# Designing a minibinder for a Culex salivary peptide

A tyrosine on one of the target's loops is surrounded by residues from several parts of the starting binder. Nearby, a target helix presents a second tyrosine among positively charged arginines. The target is a putative 9.7 kDa salivary peptide from Culex, and the binder is a helical protein of 90 residues.

Target sequence: MLATILIFSTLSAAAFAEPKCVYLNCMREYRPAGAYCAHGDPYSLCQCRNGYNYAVLYRCPYGQAFNEYLNRCDYDTERTRNTCSYFFRRRGMDPNPYGYGKLGYNKY

Starting binder: GMLPMDELDEFANEIAKILERGDEEKMQEVIEEFRQYNLKTILFALMFALQDGASYEALKAFVRQVARELPQHRAQFEEFLEILDEDENQ

Predicted complex (target, then binder):
């Protein structure tokens, strides 16, 4: 008698919004097909697409961080990472919710 | 106008030095230069000047002057001042 093993996935990728991008409602953003900062991750971006409320998370190439001033990935510098700090402060959000770099905490 | 990133960096560093010295003639020259740029460039230049050593007091005083000279952006400069106040008090 063979035992049948059922393997279920109760989570659908289509129902999951990226935690770092959930603050966005792309249909309400100024650029509904634009790129935005990923919350708590300066090395990623949240890509909005026309017709969708949620954004998709993309990682910058190695050695790069998201530059909100340029709206694209750019050299990984403190200056680049701070563009997203300002972006979140303008939205009333903590730019560093995970405490990364706490000993050298970047307020900008 | 929007500045390339390297020119924005240089401009912001110079603004920080100008504000630290309290050089009012140079501060007015910065405001005249701001007239050539879009609001995003101006706000990032001011934010980066803070990173480059401008004091909160000097920067806030300058932003009030900028808001008077560029009244079309007054609301956005007032918002920026609120962010600076919150940041200073953390």
């Amino acid at each position: 008698m063979l035992a049948t093993i059922l393997i279920f996935s109760t989570l659908s990728a289509a129902a999951f919004a990226e935690p770092k991008c959930v603050y966005l409602n792309c249909m309400r953003e100024y650029r509904p097909a634009g790129a935005y900062c990923a919350h708590g991750d300066p090395y990623s971006l949240c890509q909005c697409r026309n017709g969708y409320n949620y954004a998709v998370l993309y990682r910058c190439p190695y050695g790069q961080a998201f530059n909100e001033y340029l709206n694209r990935c750019d050299y990984d510098t403190e200056r680049t990472r701070n563009t997203c700090s300002y972006f979140f402060r303008r939205r009333g959000m903590d730019p560093n919710p995970y405490g990364y770099g706490k000993l050298g905490y970047n307020k900008y | 106008g929007m500045l390339p990133m390297d020119e924005l960096d240089e401009f912001a560093n110079e603004i920080a030095k100008i504000l630290e010295r309290g050089d009012e003639e140079k501060m007015q020259e910065v405001i005249e230069e701001f007239r050539q740029y879009n609001l995003k460039t101006i706000l990032f230049a001011l934010m980066f000047a803070l990173q480059d050593g401008a004091s909160y007091e000097a920067l806030k005083a300058f932003v009030r002057q900028v808001a008077r000279e560029l009244p079309q952006h007054r609301a956005q400069f007032e918002e920026f001042l609120e962010i600076l106040d919150e940041d200073e008090n953390q």

Nothing here is measured experimentally: all structures and effects on binding are computational predictions.

The loop tyrosine is the target's Tyr69, and the target helix carries Arg79, Asn82, Thr83, Tyr86, Arg89 and Arg90. Every substitution is in the binder, and each design is made from, and compared with, the best design so far.

## The central helix and its neighbours

What verdict would you give F48A for binding the target? Very unfavourable; predicted binding drops sharply. Phe48, on the binder's third helix, lies against the target's Arg79 and Thr83, and its backbone hydrogen-bonds to Arg79. With alanine, no reliable bound arrangement emerges. A methyl group probably cannot replace the broad surface that the ring offers the arginine.

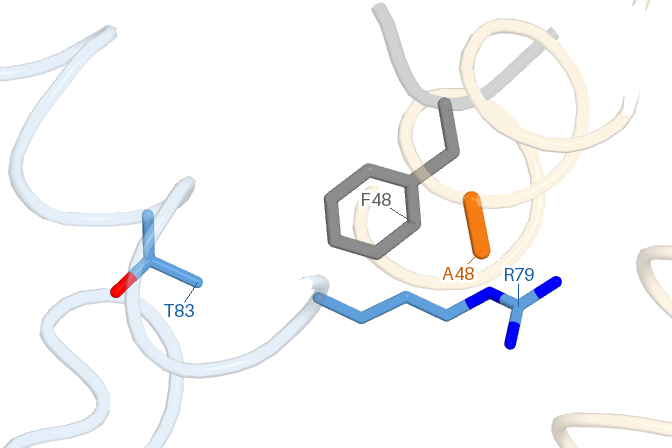
F48A beside the target's Arg79 and Thr83, with the old side chain gray, the new one orange and target residues blue. Each close-up shows one of several predicted models, with close polar atoms joined by dashes; some don't hold up in repeat predictions, and the text doesn't count them.

What is the expected affinity change for the T41M and F48Q variant? A large decrease. Methionine lacks the hydroxyl with which the binder's Thr41 can hydrogen-bond to the target's Tyr69, while glutamine puts a polar amide in place of the Phe48 ring. The complex is too uncertain to interpret, and either change could be responsible.

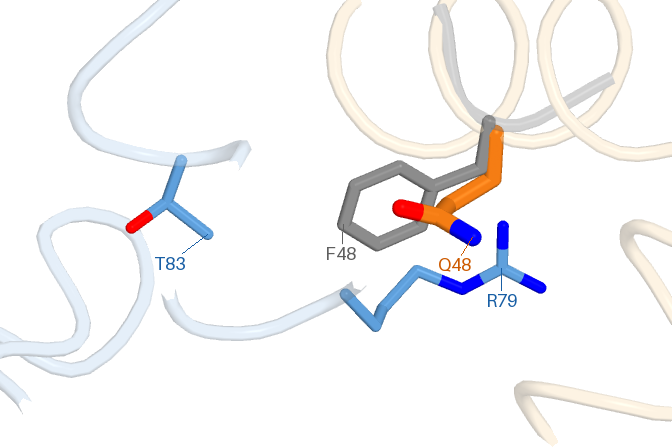
F48Q laid onto the earlier design's position, near the target's Arg79 and Thr83.

How do F44L and F80L together affect recognition of the target? Predicted recognition suffers badly. The binder's Phe44 spans the target's Tyr69, Thr83 and Tyr86, and its Phe80, on the fifth helix, also rests on Tyr86. The variant has no dependable placement. Leucine keeps both positions hydrophobic, so size or flatness may matter at one or both.

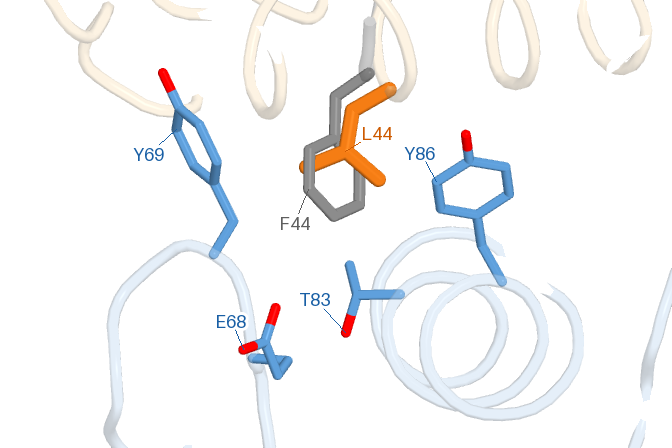
F44L among the target's Glu68, Tyr69, Thr83 and Tyr86.

Would D9W with Q51R be a gain or a loss for binding? A large predicted loss. The binder's Asp9 forms a salt bridge with the target's Arg79, and its Gln51 hydrogen-bonds to that arginine and touches Asn82. Trp9 only leans on Arg79 and Asn82, while Arg51 grazes Asn82. The binder shifts, and its Phe48 loses Arg79. Removing a negative charge and adding a positive one plausibly makes a poor setting for a target arginine.

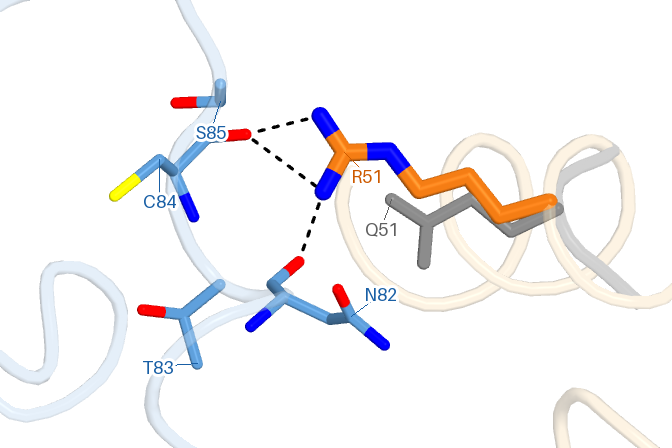
Q51R near the target's Asn82, Thr83 and Ser85, with the old binder laid onto the new arrangement.

If we make L43Y and D87G, do we lose affinity? Yes, predicted affinity falls. The binder's Tyr43 touches the target's Tyr86, as Leu43 does, but Gly87 gives up the salt bridge from Asp87 to the target's Arg89 and only brushes Arg89 and Tyr108. The binder's Tyr56 gains contact with Tyr108. The lost charge pair and glycine's tendency to loosen helices are possible causes, though L43Y may contribute.

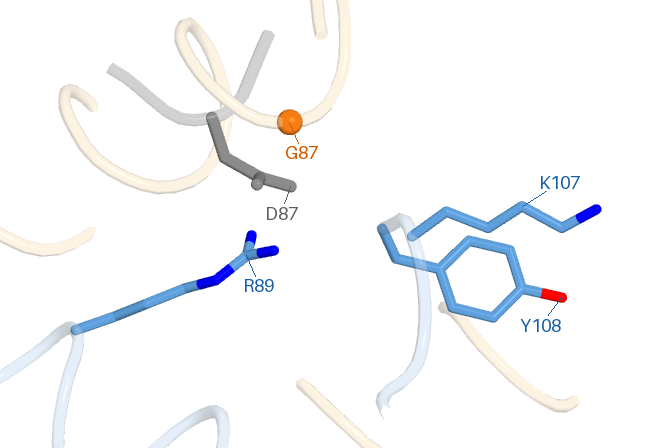
D87G near the target's Arg89, Lys107 and Tyr108.

## Around the target's tyrosines and arginines

After L8K, how well does this binder bind? Probably far less well than before, according to the prediction. Leu8, on the binder's first helix, nestles against the target's Tyr69. With lysine, the binder finds no convincing position. A charged tip likely disturbs the hydrophobic surroundings of that ring, and the nearby target Arg79 offers only like charge.

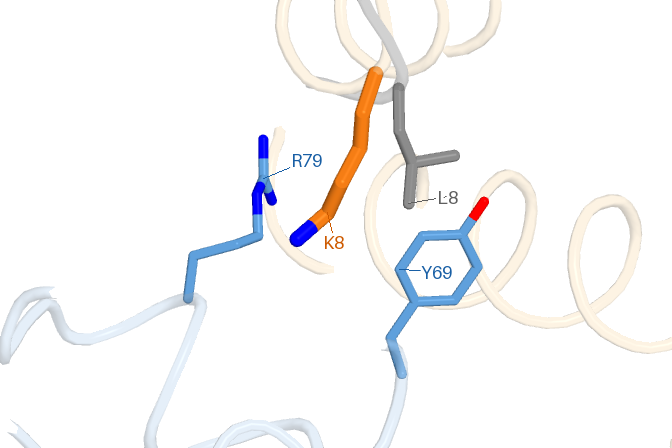
L8K laid onto the earlier design's position, near the target's Tyr69 and Arg79.

What verdict would you give L43F with F44W? Very unfavourable; computed binding goes well down. The binder's Trp44 keeps the contacts of Phe44 with the target's Tyr69, Thr83 and Tyr86 and adds Asn82. Its Phe43, however, only skims Tyr86 and Arg90, where Leu43 sits against Tyr86. These modest differences do not explain so large a fall, although adjacent enlarged side chains may crowd each other.

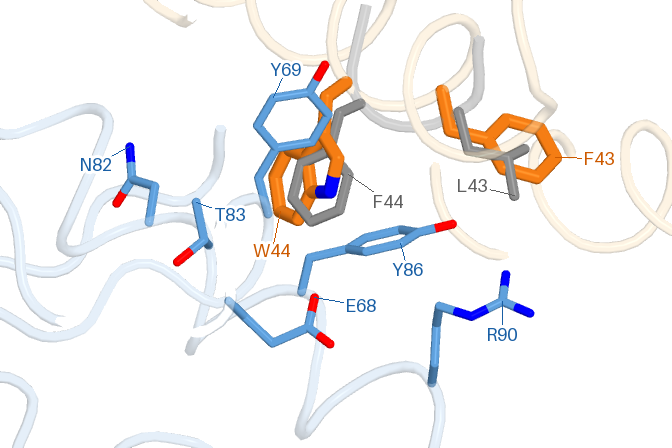
F44W and L43F near the target's Tyr69, Asn82, Thr83, Tyr86 and Arg90.

What is the expected affinity change for F48A with D87E? A large decrease. Glutamate keeps the negative charge that the binder's Asp87 presents to the target's Arg89, but the ring facing Arg79 and Thr83 is gone, and no trustworthy complex forms. F48A alone fares similarly, so we learn only that D87E does not rescue it.

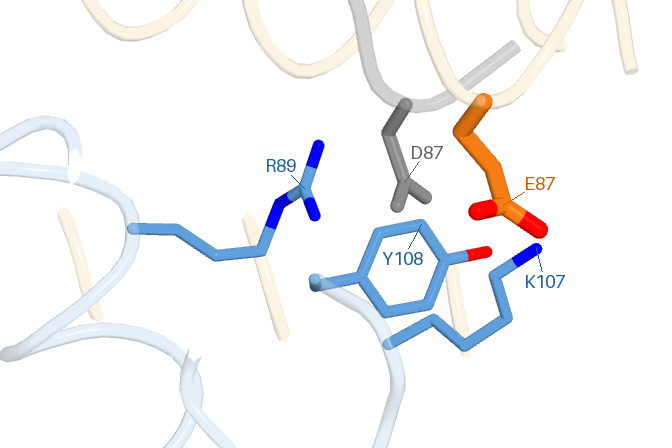
D87E near the target's Arg89, Lys107 and Tyr108.

How does recognition change with M2L and F48A? It is predicted to suffer greatly. In the binder's opening loop, Leu2 touches the target's Tyr69 just as Met2 does. The binder's Ala48 still reaches the target's Arg79, but loses the backbone hydrogen bond and the contact with Thr83. The missing ring is again a sufficient explanation.

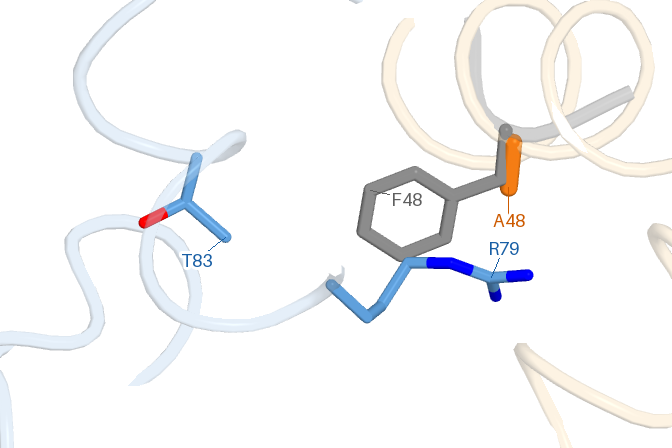
F48A beside the target's Arg79 and Thr83.

Would F48D with F80Y be a gain or a loss? A heavy predicted loss. Aspartate at binder position 48 could in principle pair with the target's Arg79, and tyrosine at 80 adds only a hydroxyl to the ring against Tyr86. Yet the model cannot place the binder with confidence. F80Y is not tested alone, but the result fits a need for a large nonpolar surface at 48.

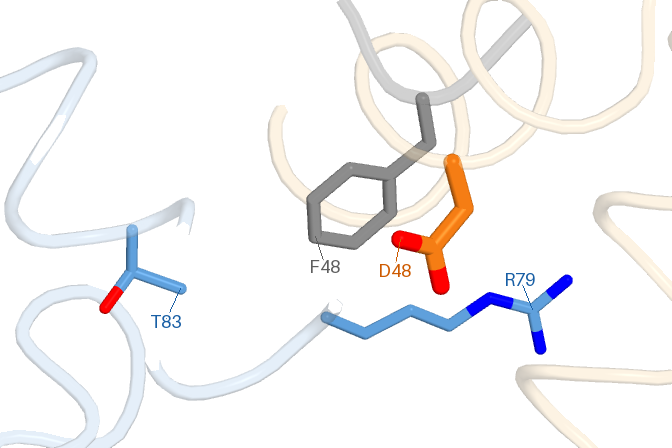
F48D beside the target's Arg79 and Thr83.

If we make M2L and Q76D, do we lose affinity? No, we are predicted to gain it. The binder's Leu2 keeps the contact with the target's Tyr69, neither Gln76 nor Asp76 touches the target steadily, and the binder's Met5 leaves Arg79. The contacts do not explain the gain, though extra negative charge may suit this arginine-rich site. Both substitutions are carried forward in the new best design so far.

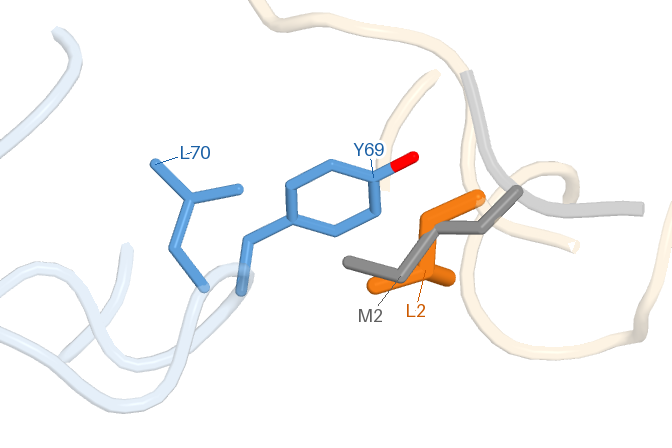
M2L beside the target's Tyr69 and Leu70.

After F44Y and Q51P, how well does the binder bind? Less well, the prediction suggests. The binder's Tyr44 retains the packing of Phe44 and adds hydrogen bonds to the target's Glu68 and the backbone of Thr83. Pro51 loses the glutamine's hydrogen bond and packing with the target's Asn82, touching Tyr108 instead. The binder's Met5 regains the target's Arg79, while its Lys40 approaches the like-charged Arg31. Proline may distort the helix enough to outweigh the new bonds, but the substitutions cannot be separated.

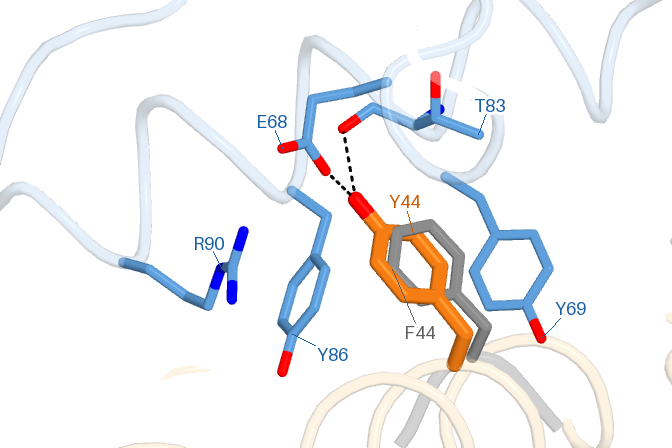
F44Y among the target's Glu68, Tyr69, Thr83, Tyr86 and Arg90.

What verdict would you give L43W? Unfavourable; predicted binding goes down. The binder's Leu43 rests on the target's Tyr86, whereas Trp43 lies against Arg90. The binder's Asp76 gains a salt bridge to Arg90, but its Gln51 stops packing against Asn82. All the aromatic replacements at 43 occur in poorer designs, suggesting that leucine's smaller shape fits better.

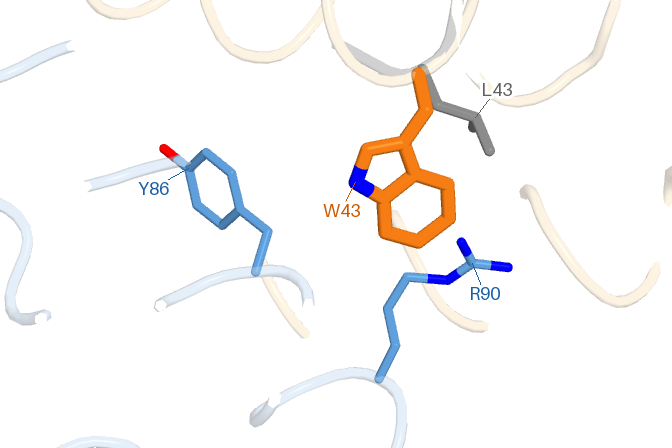
L43W near the target's Tyr86 and Arg90.

## The target's tail and the interface edges

What is the expected affinity change for D9Q with Y56L? A decrease. The binder's Gln9 still touches the target's Arg79 but cannot form the salt bridge of Asp9. On the binder's fourth helix, Leu56 loses the contact that Tyr56 makes with the target's Tyr108. Elsewhere, the binder's Met5 trades Tyr69 for Arg79, and its Ile83 gains a backbone hydrogen bond to Arg89. Either substitution could account for the decline.

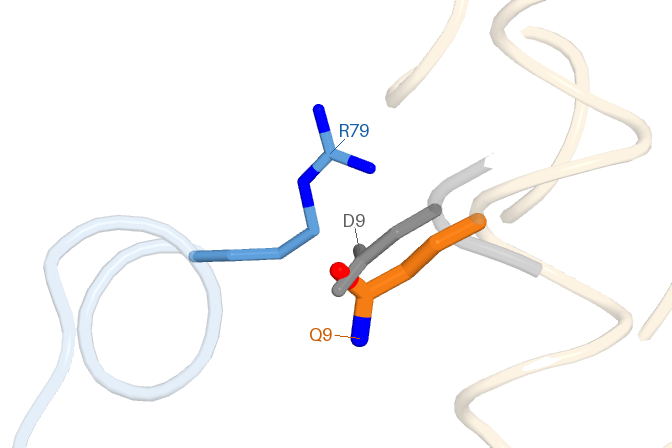
D9Q beside the target's Arg79.

What does I83V do to recognition of the target? Predicted recognition improves. The binder's Ile83 touches the target's Tyr86, Arg89 and Arg90; the shorter valine keeps the first two and exchanges Arg90 for Leu103 in the target's tail. The binder shifts, its Met47 and Leu50 also meet Leu103, and its Phe44 gains Glu68. Its Leu43 and Phe44 leave Tyr86, and Gln51 leaves Asn82. Removing a methyl group may make room for a hydrophobic cluster around Leu103. I83V is carried forward.

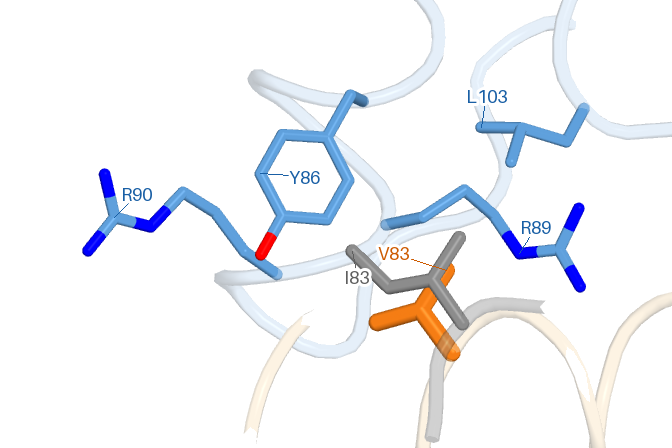
I83V among the target's Tyr86, Arg89, Arg90 and Leu103.

Would Q51E be a gain or a loss? A predicted loss. The binder's Gln51 now hydrogen-bonds to the target's Arg79, lies against Gly104 and Tyr105, and makes a backbone hydrogen bond to Tyr105. Glutamate forms a salt bridge with Arg79 and bonds to Asn82, but leaves the tail. The binder shifts and regains some earlier contacts, while its Met47, Leu50 and Asp87 all lose Leu103. Holding the tail seems to be worth more than the added charge pair.

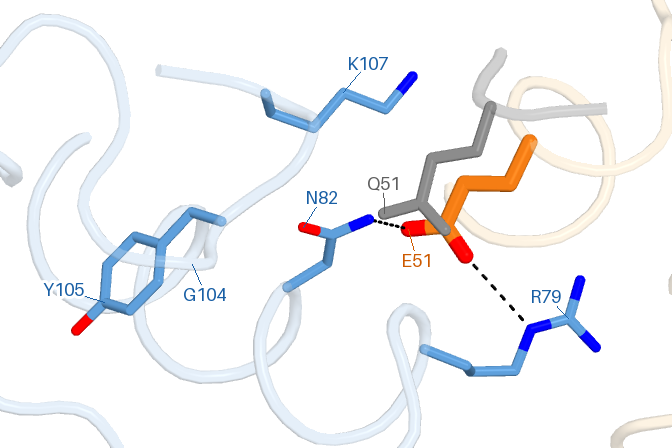
Q51E near the target's Arg79, Asn82, Gly104 and Tyr105.

If we make N13E, do we lose affinity? No, predicted affinity is kept. Neither asparagine nor glutamate at this position on the binder's first helix makes lasting contact with the target, so the added charge apparently has no partner. The best design so far keeps Asn13.

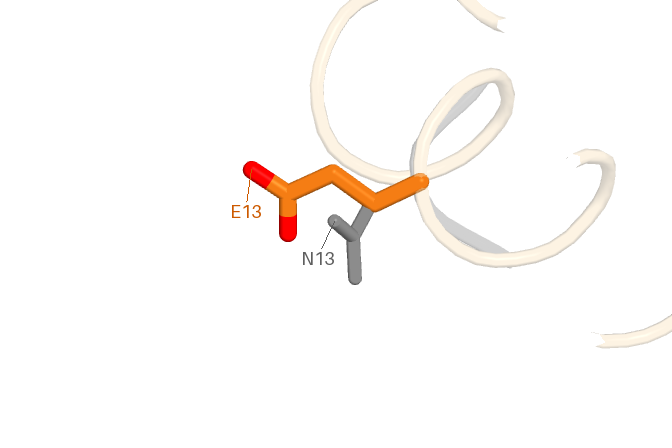
N13E, with no target residue close enough to be drawn.

After L2M and A75K, how well does the binder bind? Probably about as well as before, by prediction. The binder's Met2 covers the target's Tyr69 as leucine does, and neither Ala75 nor Lys75 engages the target steadily. Position 2 appears to accept either hydrophobic side chain. Neither substitution is kept.

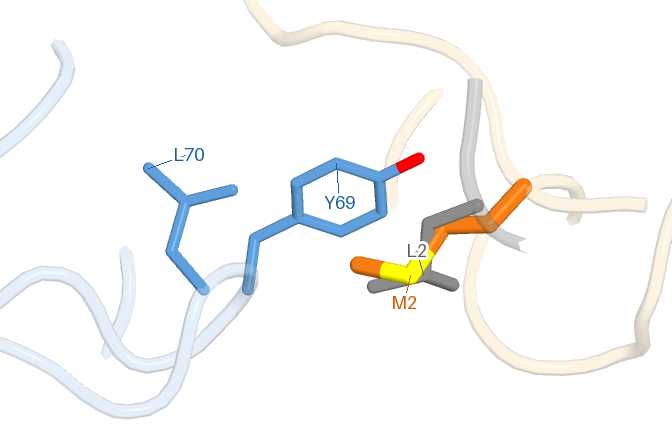
L2M beside the target's Tyr69 and Leu70.

What verdict would you give Y56L on its own? Unfavourable; computed binding goes down. The binder's Tyr56 only grazes the target's Lys102, and leucine makes no steady contact. Yet the binder shifts: its Met47, Leu50 and Asp87 lose the target's Leu103, and Leu50 meets Tyr108 instead. The tyrosine may support the tail's placement indirectly, so it stays.

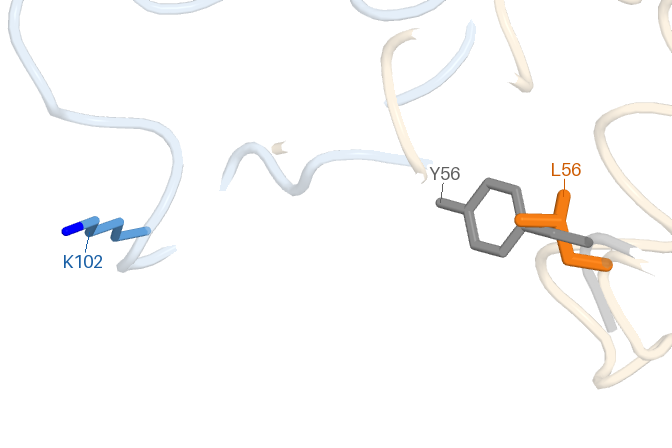
Y56L near the target's Lys102.

## What this target wants

The best design overall carries M2L, Q76D and I83V. It is predicted to bind far better than the starting design, and its interface is modelled with confidence.

Final binder: GLLPMDELDEFANEIAKILERGDEEKMQEVIEEFRQYNLKTILFALMFALQDGASYEALKAFVRQVARELPQHRADFEEFLEVLDEDENQ

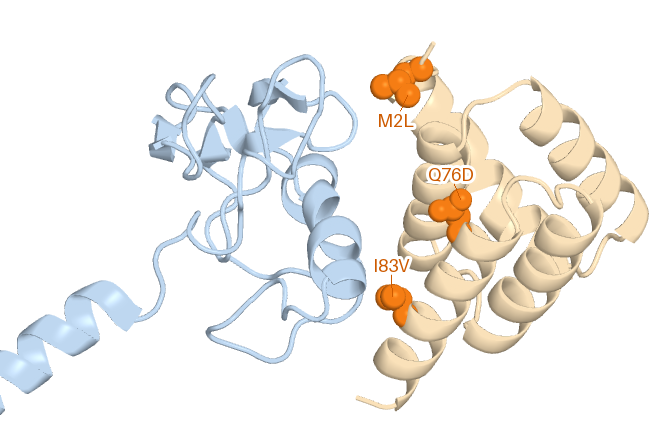
The final complex, with the target pale blue, the binder pale orange and side chains that differ from the start shown as orange spheres.

Around the target's Tyr69, the predictions favor hydrophobic binder residues: leucine at 8, and leucine or methionine at 2. The binder's Thr41 and Lys40 supply hydrogen bonds to this loop. Phenylalanine is favored at binder position 48, against the target's Arg79. The binder's Phe44 and Phe80 are also worth keeping, although their replacements are tested only alongside other substitutions.

The modelled interface pairs the target's arginines with binder acids: Asp9 and Asp52 with Arg79, Asp87 with Arg89, and Glu79 with Arg90. For the target's tail, the predictions favor a compact valine at binder position 83, joining Met47 and Leu50 around Leu103, with neutral glutamine at 51 and tyrosine at 56.

The predictions argue against small or polar residues at binder position 48, lysine at 8, bulky rings at 43 and substitutions that release the target's Leu103. An extra salt bridge or hydrogen bond does not guarantee a predicted gain when existing packing is lost.